# Fitting a nanobody to a clan AA aspartic protease

The site on this clan AA aspartic protease from Thermoprotei poses a mixed chemical problem. Its loops and strands set hydrophobic side chains beside acidic groups and exposed backbone. A binder has to cover the hydrophobic parts without stranding polar atoms that would otherwise bond to water.

Target sequence: MAFHVGITFAEVEISGRRYRALVDTGFNGELVVSRRVAEEAGLRPFRTRERVLADGRVVKTGVAVAVVKINGEETEAFVEILDELPLDVLIGVYALERLGYVVDPRTGRLEKIGMYLI

Starting nanobody: QVQLVESGGGLVQAGGSLRLSCAASGRTFSIIAMGWFRQAPGKEREFVAAIYVVSDRTYYADSVKGRFTISRDNAKNTVYLQMNSLKPEDTAVYYCAASNSIFRLTSPSYYNYWGQGTQVTVSS

A model of the two together, with the target as the first chain:
Amino acid sequence: MAFHVGITFAEVEISGRRYRALVDTGFNGELVVSRRVAEEAGLRPFRTRERVLADGRVVKTGVAVAVVKINGEETEAFVEILDELPLDVLIGVYALERLGYVVDPRTGRLEKIGMYLI
Amino acid sequence: QVQLVESGGGLVQAGGSLRLSCAASGRTFSIIAMGWFRQAPGKEREFVAAIYVVSDRTYYADSVKGRFTISRDNAKNTVYLQMNSLKPEDTAVYYCAASNSIFRLTSPSYYNYWGQGTQVTVSS
């Protein structure tokens, strides 16, 4: 199985615009977006946070709260703005767990665990 | 669930070149980045290079910039380290590693899977 082909993505909608979010199971956070996506979605950061980039540099991200749809489910989420993000949208472990998602270890697909429909 | 196998190590004279390979197998869908680390006797494992599997973005330790090149072949689930202008201080066991994240790629603790290593020895 080729690398890139099996990578997990989720659909995210922010301010009526759809994006494919890379699922990063090693990121302990909710959402990260590029500067471009933050501007398109009108995000207004209310604080900053420090993050360690791939190369070890420490940078500050802006932190906003937004109403988003993740695979069609609407929720409020923390969204960090990272200028050096090499893609549009990244979704981390905290958002996945809060919404009851896991990555299926057999298929690489994003699946709801223990979904108890209301 | 992911296995990494390094190859291409050996003995080489100073100034020479080697190309290391790391083949990944198993359930590789969560791997976002791959890297090379090295460990000389009595020293801590140190970062050498890393690459994303979703882009061509690369990172290098200062000690190897301009001499080493990391690359990938996604169709073969393989990452390479081309090592040129080798020096005796490059002598080490080289380890391939894989990460589920785009962050903190210079830290060994952020890599989820490791190979068993391949010896590189550079003689003067």

Nothing here has been made or tested, and all structures and binding effects are computed. Residues are numbered sequentially along each chain, not by an antibody scheme. Each mutant is compared with the parent, the best design up to that point, and every edit is on the binder.

## 1. T106Y

Swapped into the parent, T106Y impairs predicted binding. In CDR3, T106 forms a backbone hydrogen bond with target A54 and rests against target D55. The mutant has no reliable pose, but a phenol ring may be too bulky here.

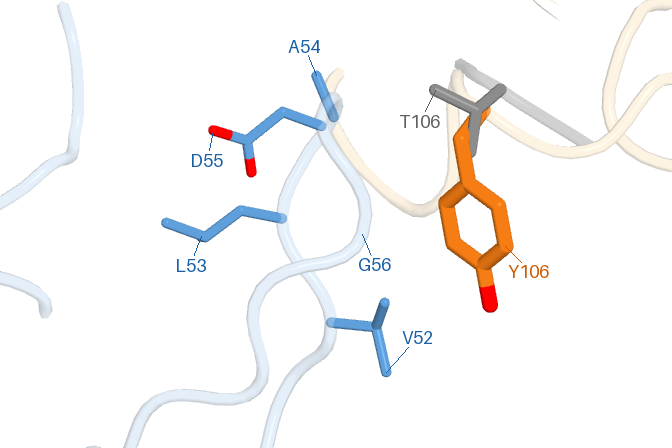
T106Y beside target L53, A54 and D55, with the old side chain gray, the new one orange and target residues blue. Each close-up shows one of several predicted models, with close polar atoms joined by dashes; a bond that most other predictions lack is treated as absent in the text.

## 2. L105F

Predicted affinity for the L105F mutant goes down. This CDR3 leucine both lies against target A54 and bonds to its backbone. Phenylalanine is also hydrophobic, so shape is the likelier problem, though the mutant's placement is uncertain.

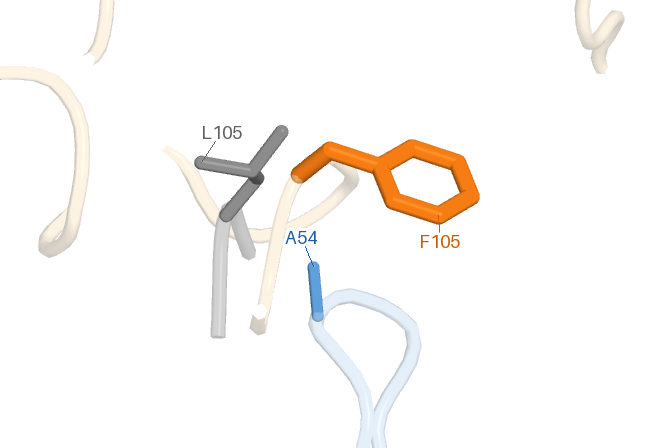
L105F beside target A54.

## 3. T28I

With T28I, computed affinity holds steady. T28, in CDR1, only grazes target F3, so removing its hydroxyl may cost little. The mutant cannot be positioned with confidence, and the parent is kept.

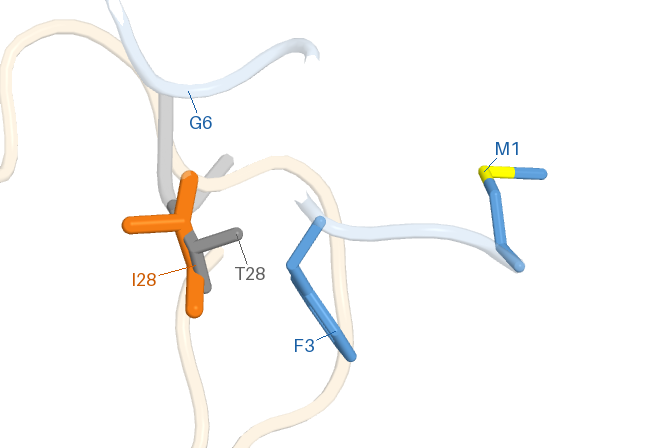
T28I with target M1, F3 and G6.

## 4. S101Y

Swap in S101Y and the nanobody is predicted to be a weaker binder. S101, in CDR3, hydrogen-bonds to target D24 and sits against target G26. No dependable pose emerges. Tyrosine keeps a hydroxyl but carries it much farther out, probably beyond where the acid can use it.

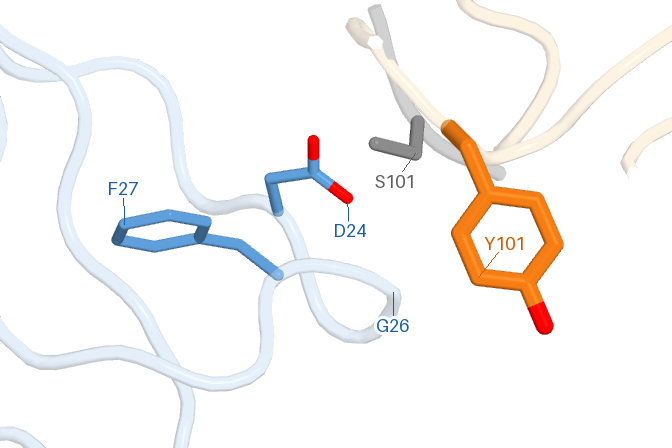
S101Y with target D24, G26 and F27.

## 5. R104L

Adding R104L should make binding weaker. R104, in CDR3, leans on target V52 and pairs its backbone with target L53. Leucine seems a natural neighbor for valine, yet the mutant's pose is unresolved. Arginine's length or charge may matter.

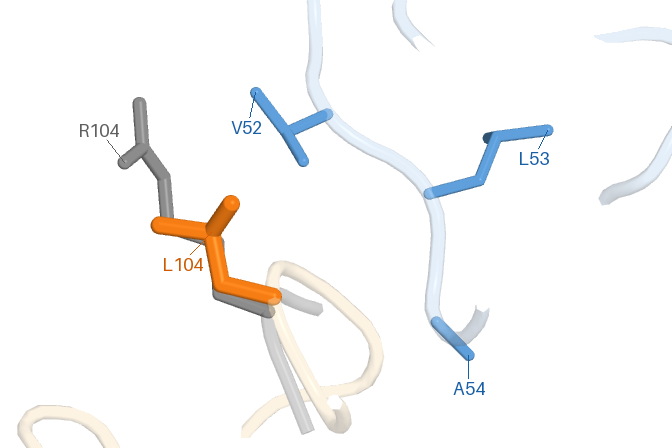
R104L with target V52, L53 and A54.

## 6. R104D

R104D impairs modelled binding, again without a trustworthy pose. A short acid is a poor substitute for the aliphatic stem that meets target V52. Since leucine also loses, the negative charge need not be the cause.

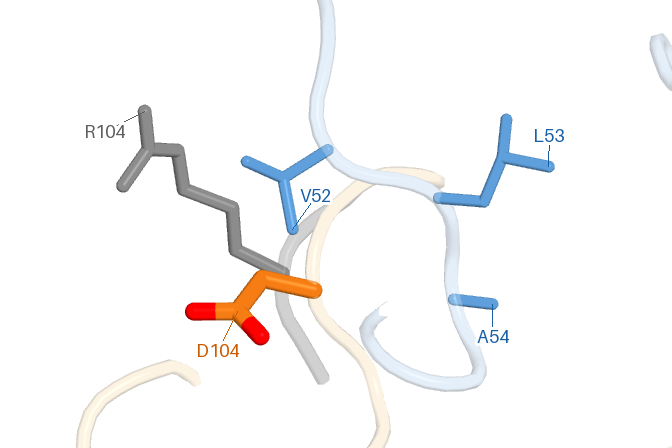
R104D with target V52, L53 and A54.

## 7. I32P

Predicted affinity for the I32P mutant goes up sharply. In CDR1, I32 touches target L22 and D24, whereas proline touches only L22. Its neighbor I31 gains a backbone hydrogen bond with target G6, and binder Y52 and N77 reach target A54 and V5, respectively. Binder R27 loses its packing against target P105, and binder R57 its bond to target E84.

Proline restricts backbone rotation, so it may hold CDR1 in a shape suited to pairing with the target's N-terminal segment. This mutant becomes the parent.

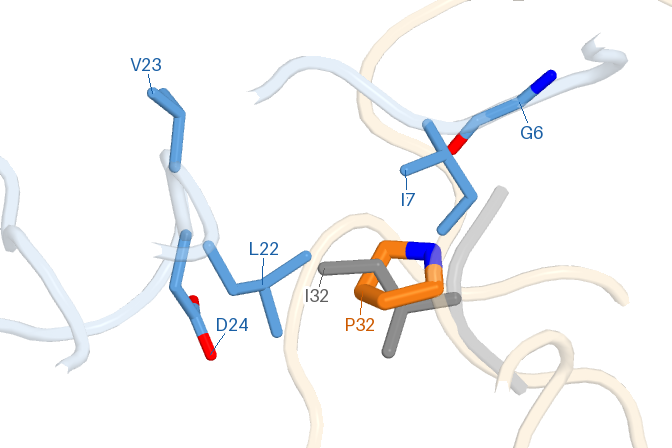
I32P with target G6, I7, L22 and D24.

## 8. R57Y

With R57Y, computed affinity falls. Both side chains at this CDR2 position rest on target P86. Elsewhere, binder N77 gains a hydrogen bond and packing with target F3, while binder N100 loses a hydrogen bond to target T25. These shifts do not clearly explain the decline.

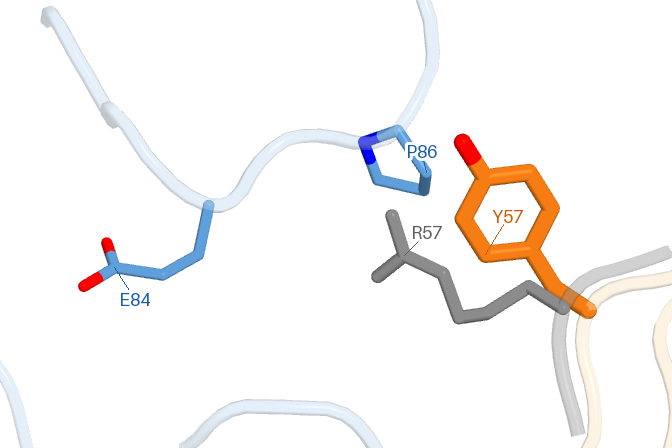
R57Y with target E84 and P86.

## 9. S30N, V54I, R57Y and F103G

Swap in S30N, V54I, R57Y and F103G, and predicted binding is far weaker, with no credible pose. In the parent, S30 bonds to the backbone of target G6, V54 meets target I7, and R57 meets target P86. F103 lies among target F27, L82 and L90. Glycine would vacate that hydrophobic cluster, a plausible cost, but R57Y is already unfavorable alone and the blame cannot be divided.

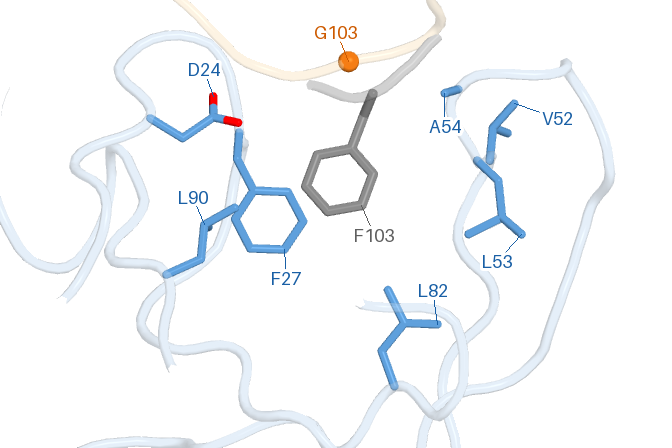
F103G, laid onto the parent's pose, with target F27, L82 and L90.

## 10. R27Y

Adding R27Y should make binding about the same. In CDR1, arginine's hydrogen bond to the backbone of target R106 gives way to tyrosine packing against that residue. Binder F29 also reaches R106, and binder N77 shifts from target V5 to F3. The exchanges appear to balance, and the parent stands.

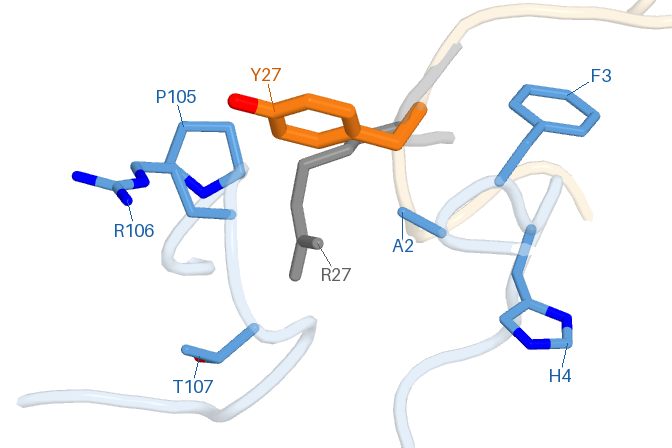
R27Y with target F3, P105 and R106.

## 11. V53F

V53F impairs predicted binding. In CDR2, valine sits against target I7, while the larger ring only brushes target V5 and I7, suggesting a poorer fit. Binder Y52 also loses target A54. New contacts from binder A24, T28 and F29, to target F3, H4 and R106 respectively, evidently do not compensate.

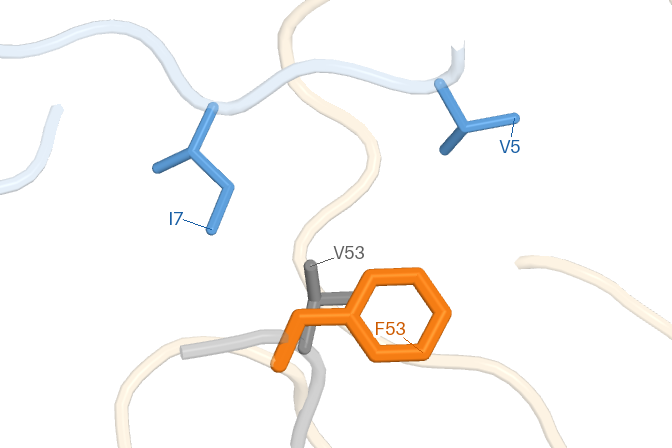
V53F with target V5 and I7.

## 12. F29Y, S30D, Y59R and S101L

Predicted affinity for the mutant combining F29Y, S30D, Y59R and S101L goes down steeply. In the parent, F29 rests on target P105, T107 and G108, S30 pairs with target G6, and Y59 covers target A54 and D55. Leucine cannot reproduce the side-chain bond from S101 to target D24, but with four edits and no settled pose, that is only one possible cause.

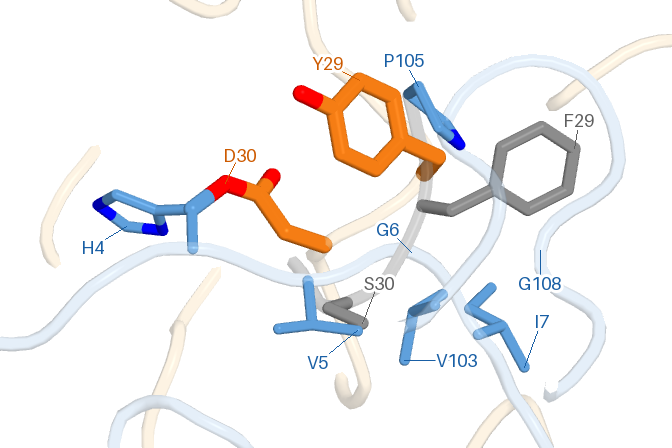
F29Y and S30D with target G6, V103, P105 and G108.

## 13. T28Q

With T28Q, modelled affinity holds steady. In the present parent, T28 has a backbone hydrogen bond with target G6. Glutamine keeps it and adds one with target H4, while binder V2 meets target V5. The extra contacts bring no clear gain, so the edit is not kept.

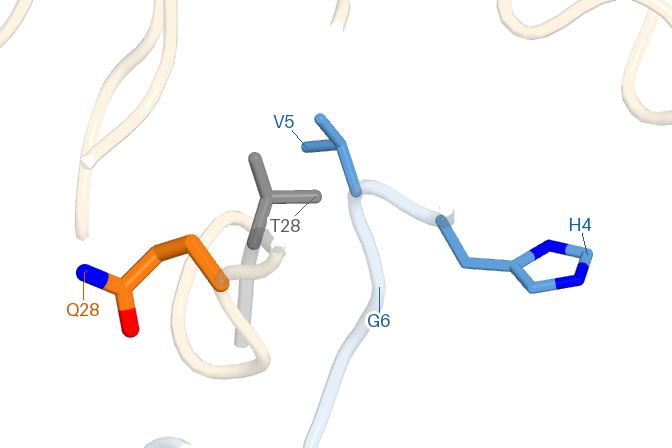
T28Q with target H4, V5 and G6.

## 14. I31W, P32A, N100Y and S101D

Swap in I31W, P32A, N100Y and S101D, and the nanobody is expected to bind much more weakly. In the parent, I31 pairs with target G6, P32 touches target L22, N100 bonds to target T25 and G26, and S101 bonds to target D24. The mutant's pose is undetermined. Losing proline's rigidity, adding two large rings or placing an acid beside D24 could each contribute.

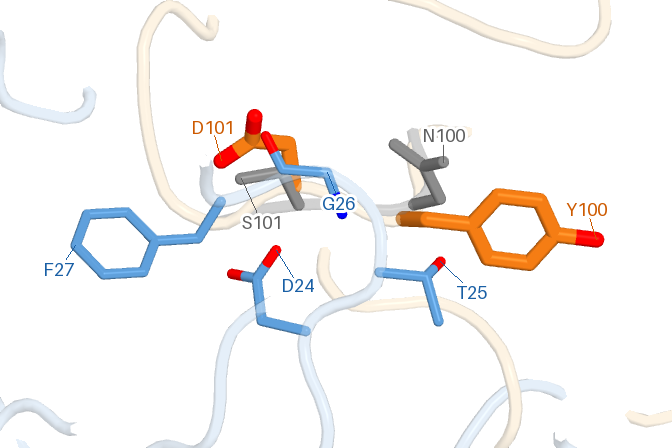
N100Y and S101D, laid onto the parent's pose, with target D24, T25 and G26.

## 15. I31L, Y52Q, R104Y and L105D

Adding I31L, Y52Q, R104Y and L105D should make binding far weaker. The edits touch the I31 pairing with target G6, the Y52 contacts with target A54 and P86, and the CDR3 stretch running along target V52 to A54. Aspartate at 105 could face repulsion from target D55, but no firm pose supports this and no edit is isolated.

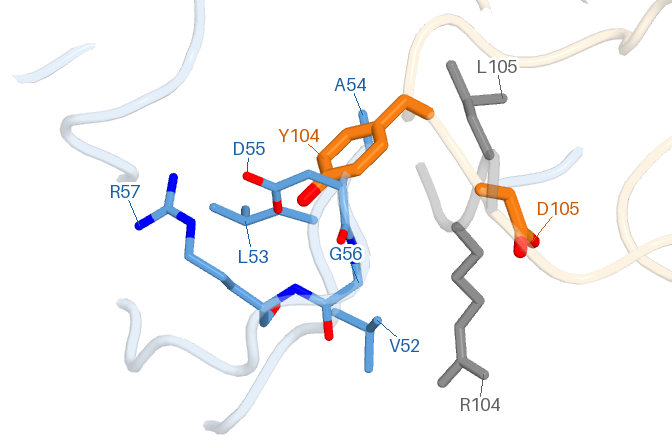
R104Y and L105D, laid onto the parent's pose, with target V52, L53, A54 and D55.

## 16. R57H

R57H leaves predicted binding essentially unaltered. Histidine rests on target P86 as arginine does, and binder N77 loses target V5. A full positive charge thus seems unnecessary here, although the shared P86 contact does not explain why tyrosine fares worse. The parent is retained.

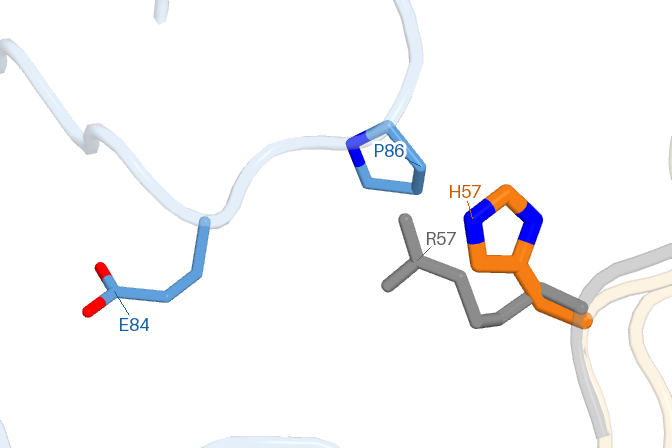
R57H with target E84 and P86.

## 17. T28N

Predicted affinity for the T28N mutant goes up. Asparagine keeps threonine's backbone bond with target G6 and adds one with target H4, and binder V2 meets target V5. Glutamine does all this without benefit. Here, however, binder G26 also pairs with target H4 and binder S30 touches target T25, so the shorter amide may seat the loop better.

The gain comes despite lost packing of binder P32 on target L22 and binder N77 on target V5, and a lost hydrogen bond from binder N100 to target T25. This mutant becomes the parent.

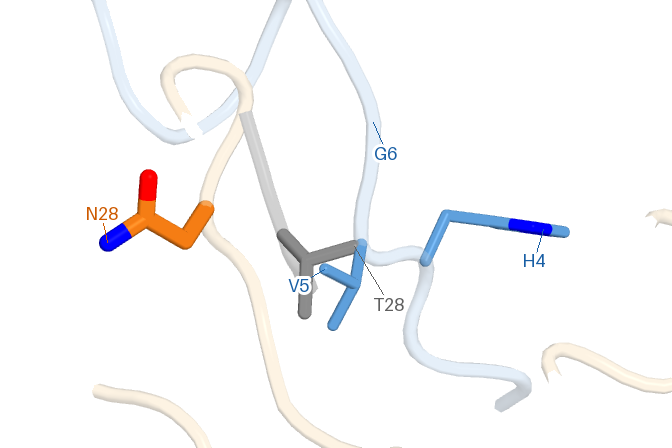
T28N with target H4, V5 and G6.

## 18. Y52M, D56S, R57I and S109R

With Y52M, D56S, R57I and S109R together, computed affinity rises. In CDR2, methionine keeps tyrosine's contact with target P86 but gives up target A54. Isoleucine settles against P86, which arginine only skims in this parent, and binder V54 gains target F9. Binder positions 56 and 109 make no steady contact before or after.

Better nonpolar packing around P86 is a reasonable inference, but no single edit can take the credit. All four are carried forward.

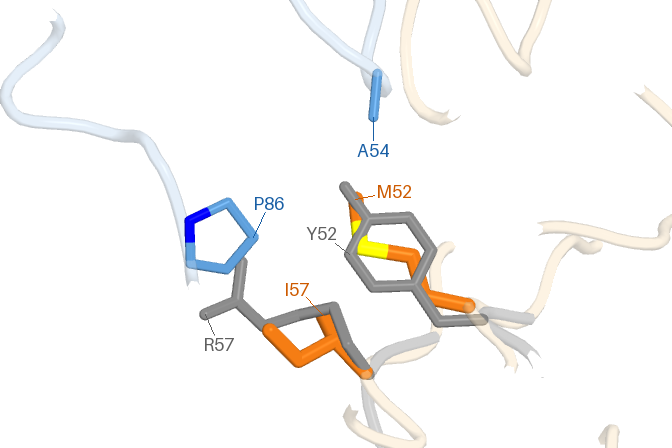
Y52M and R57I with target A54 and P86.

## What this target wants

The best design carries T28N, I32P, Y52M, D56S, R57I and S109R. Its interface is confidently modelled, and its predicted binding is far better than at the start.

Final nanobody: QVQLVESGGGLVQAGGSLRLSCAASGRNFSIPAMGWFRQAPGKEREFVAAIMVVSSITYYADSVKGRFTISRDNAKNTVYLQMNSLKPEDTAVYYCAASNSIFRLTSPRYYNYWGQGTQVTVSS

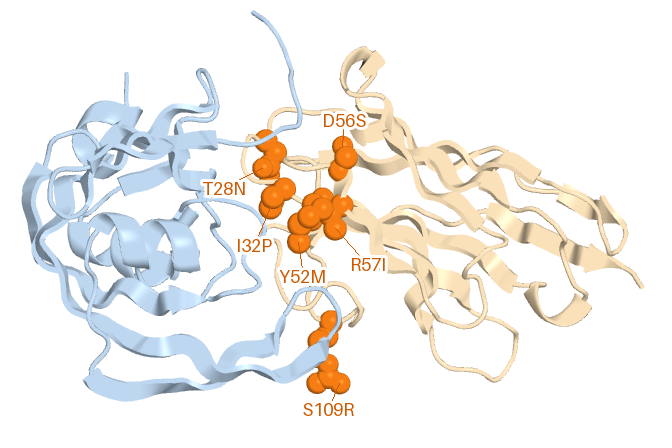
The final complex, with the target pale blue, the binder pale orange and side chains that differ from the start as orange spheres.

The predictions favor a CDR1 that pairs backbone to backbone with target H4, G6 and T8. Proline at binder position 32, which touches target L22 in the final design, gives the largest predicted gain, and asparagine is the best residue tried at 28. Position 27 accepts either arginine or tyrosine.

In CDR2, they favor a compact valine at 53 against target I7. Nonpolar M52 and I57 suit target P86, though they are supported only as part of a group of edits.

In CDR3, they favor keeping the small hydrogen-bonding S101 at target D24, and R104, L105 and T106 along target V52 to D55. The ring of F103 occupies the cluster of target F27, L82 and L90, although it is never varied alone.

The edits to avoid, by these predictions, are the aromatic replacements tried at 53, 101, 105 and 106, tyrosine at 57, and leucine or aspartate at 104. This site appears to reward loop shape and close fit more than added bulk.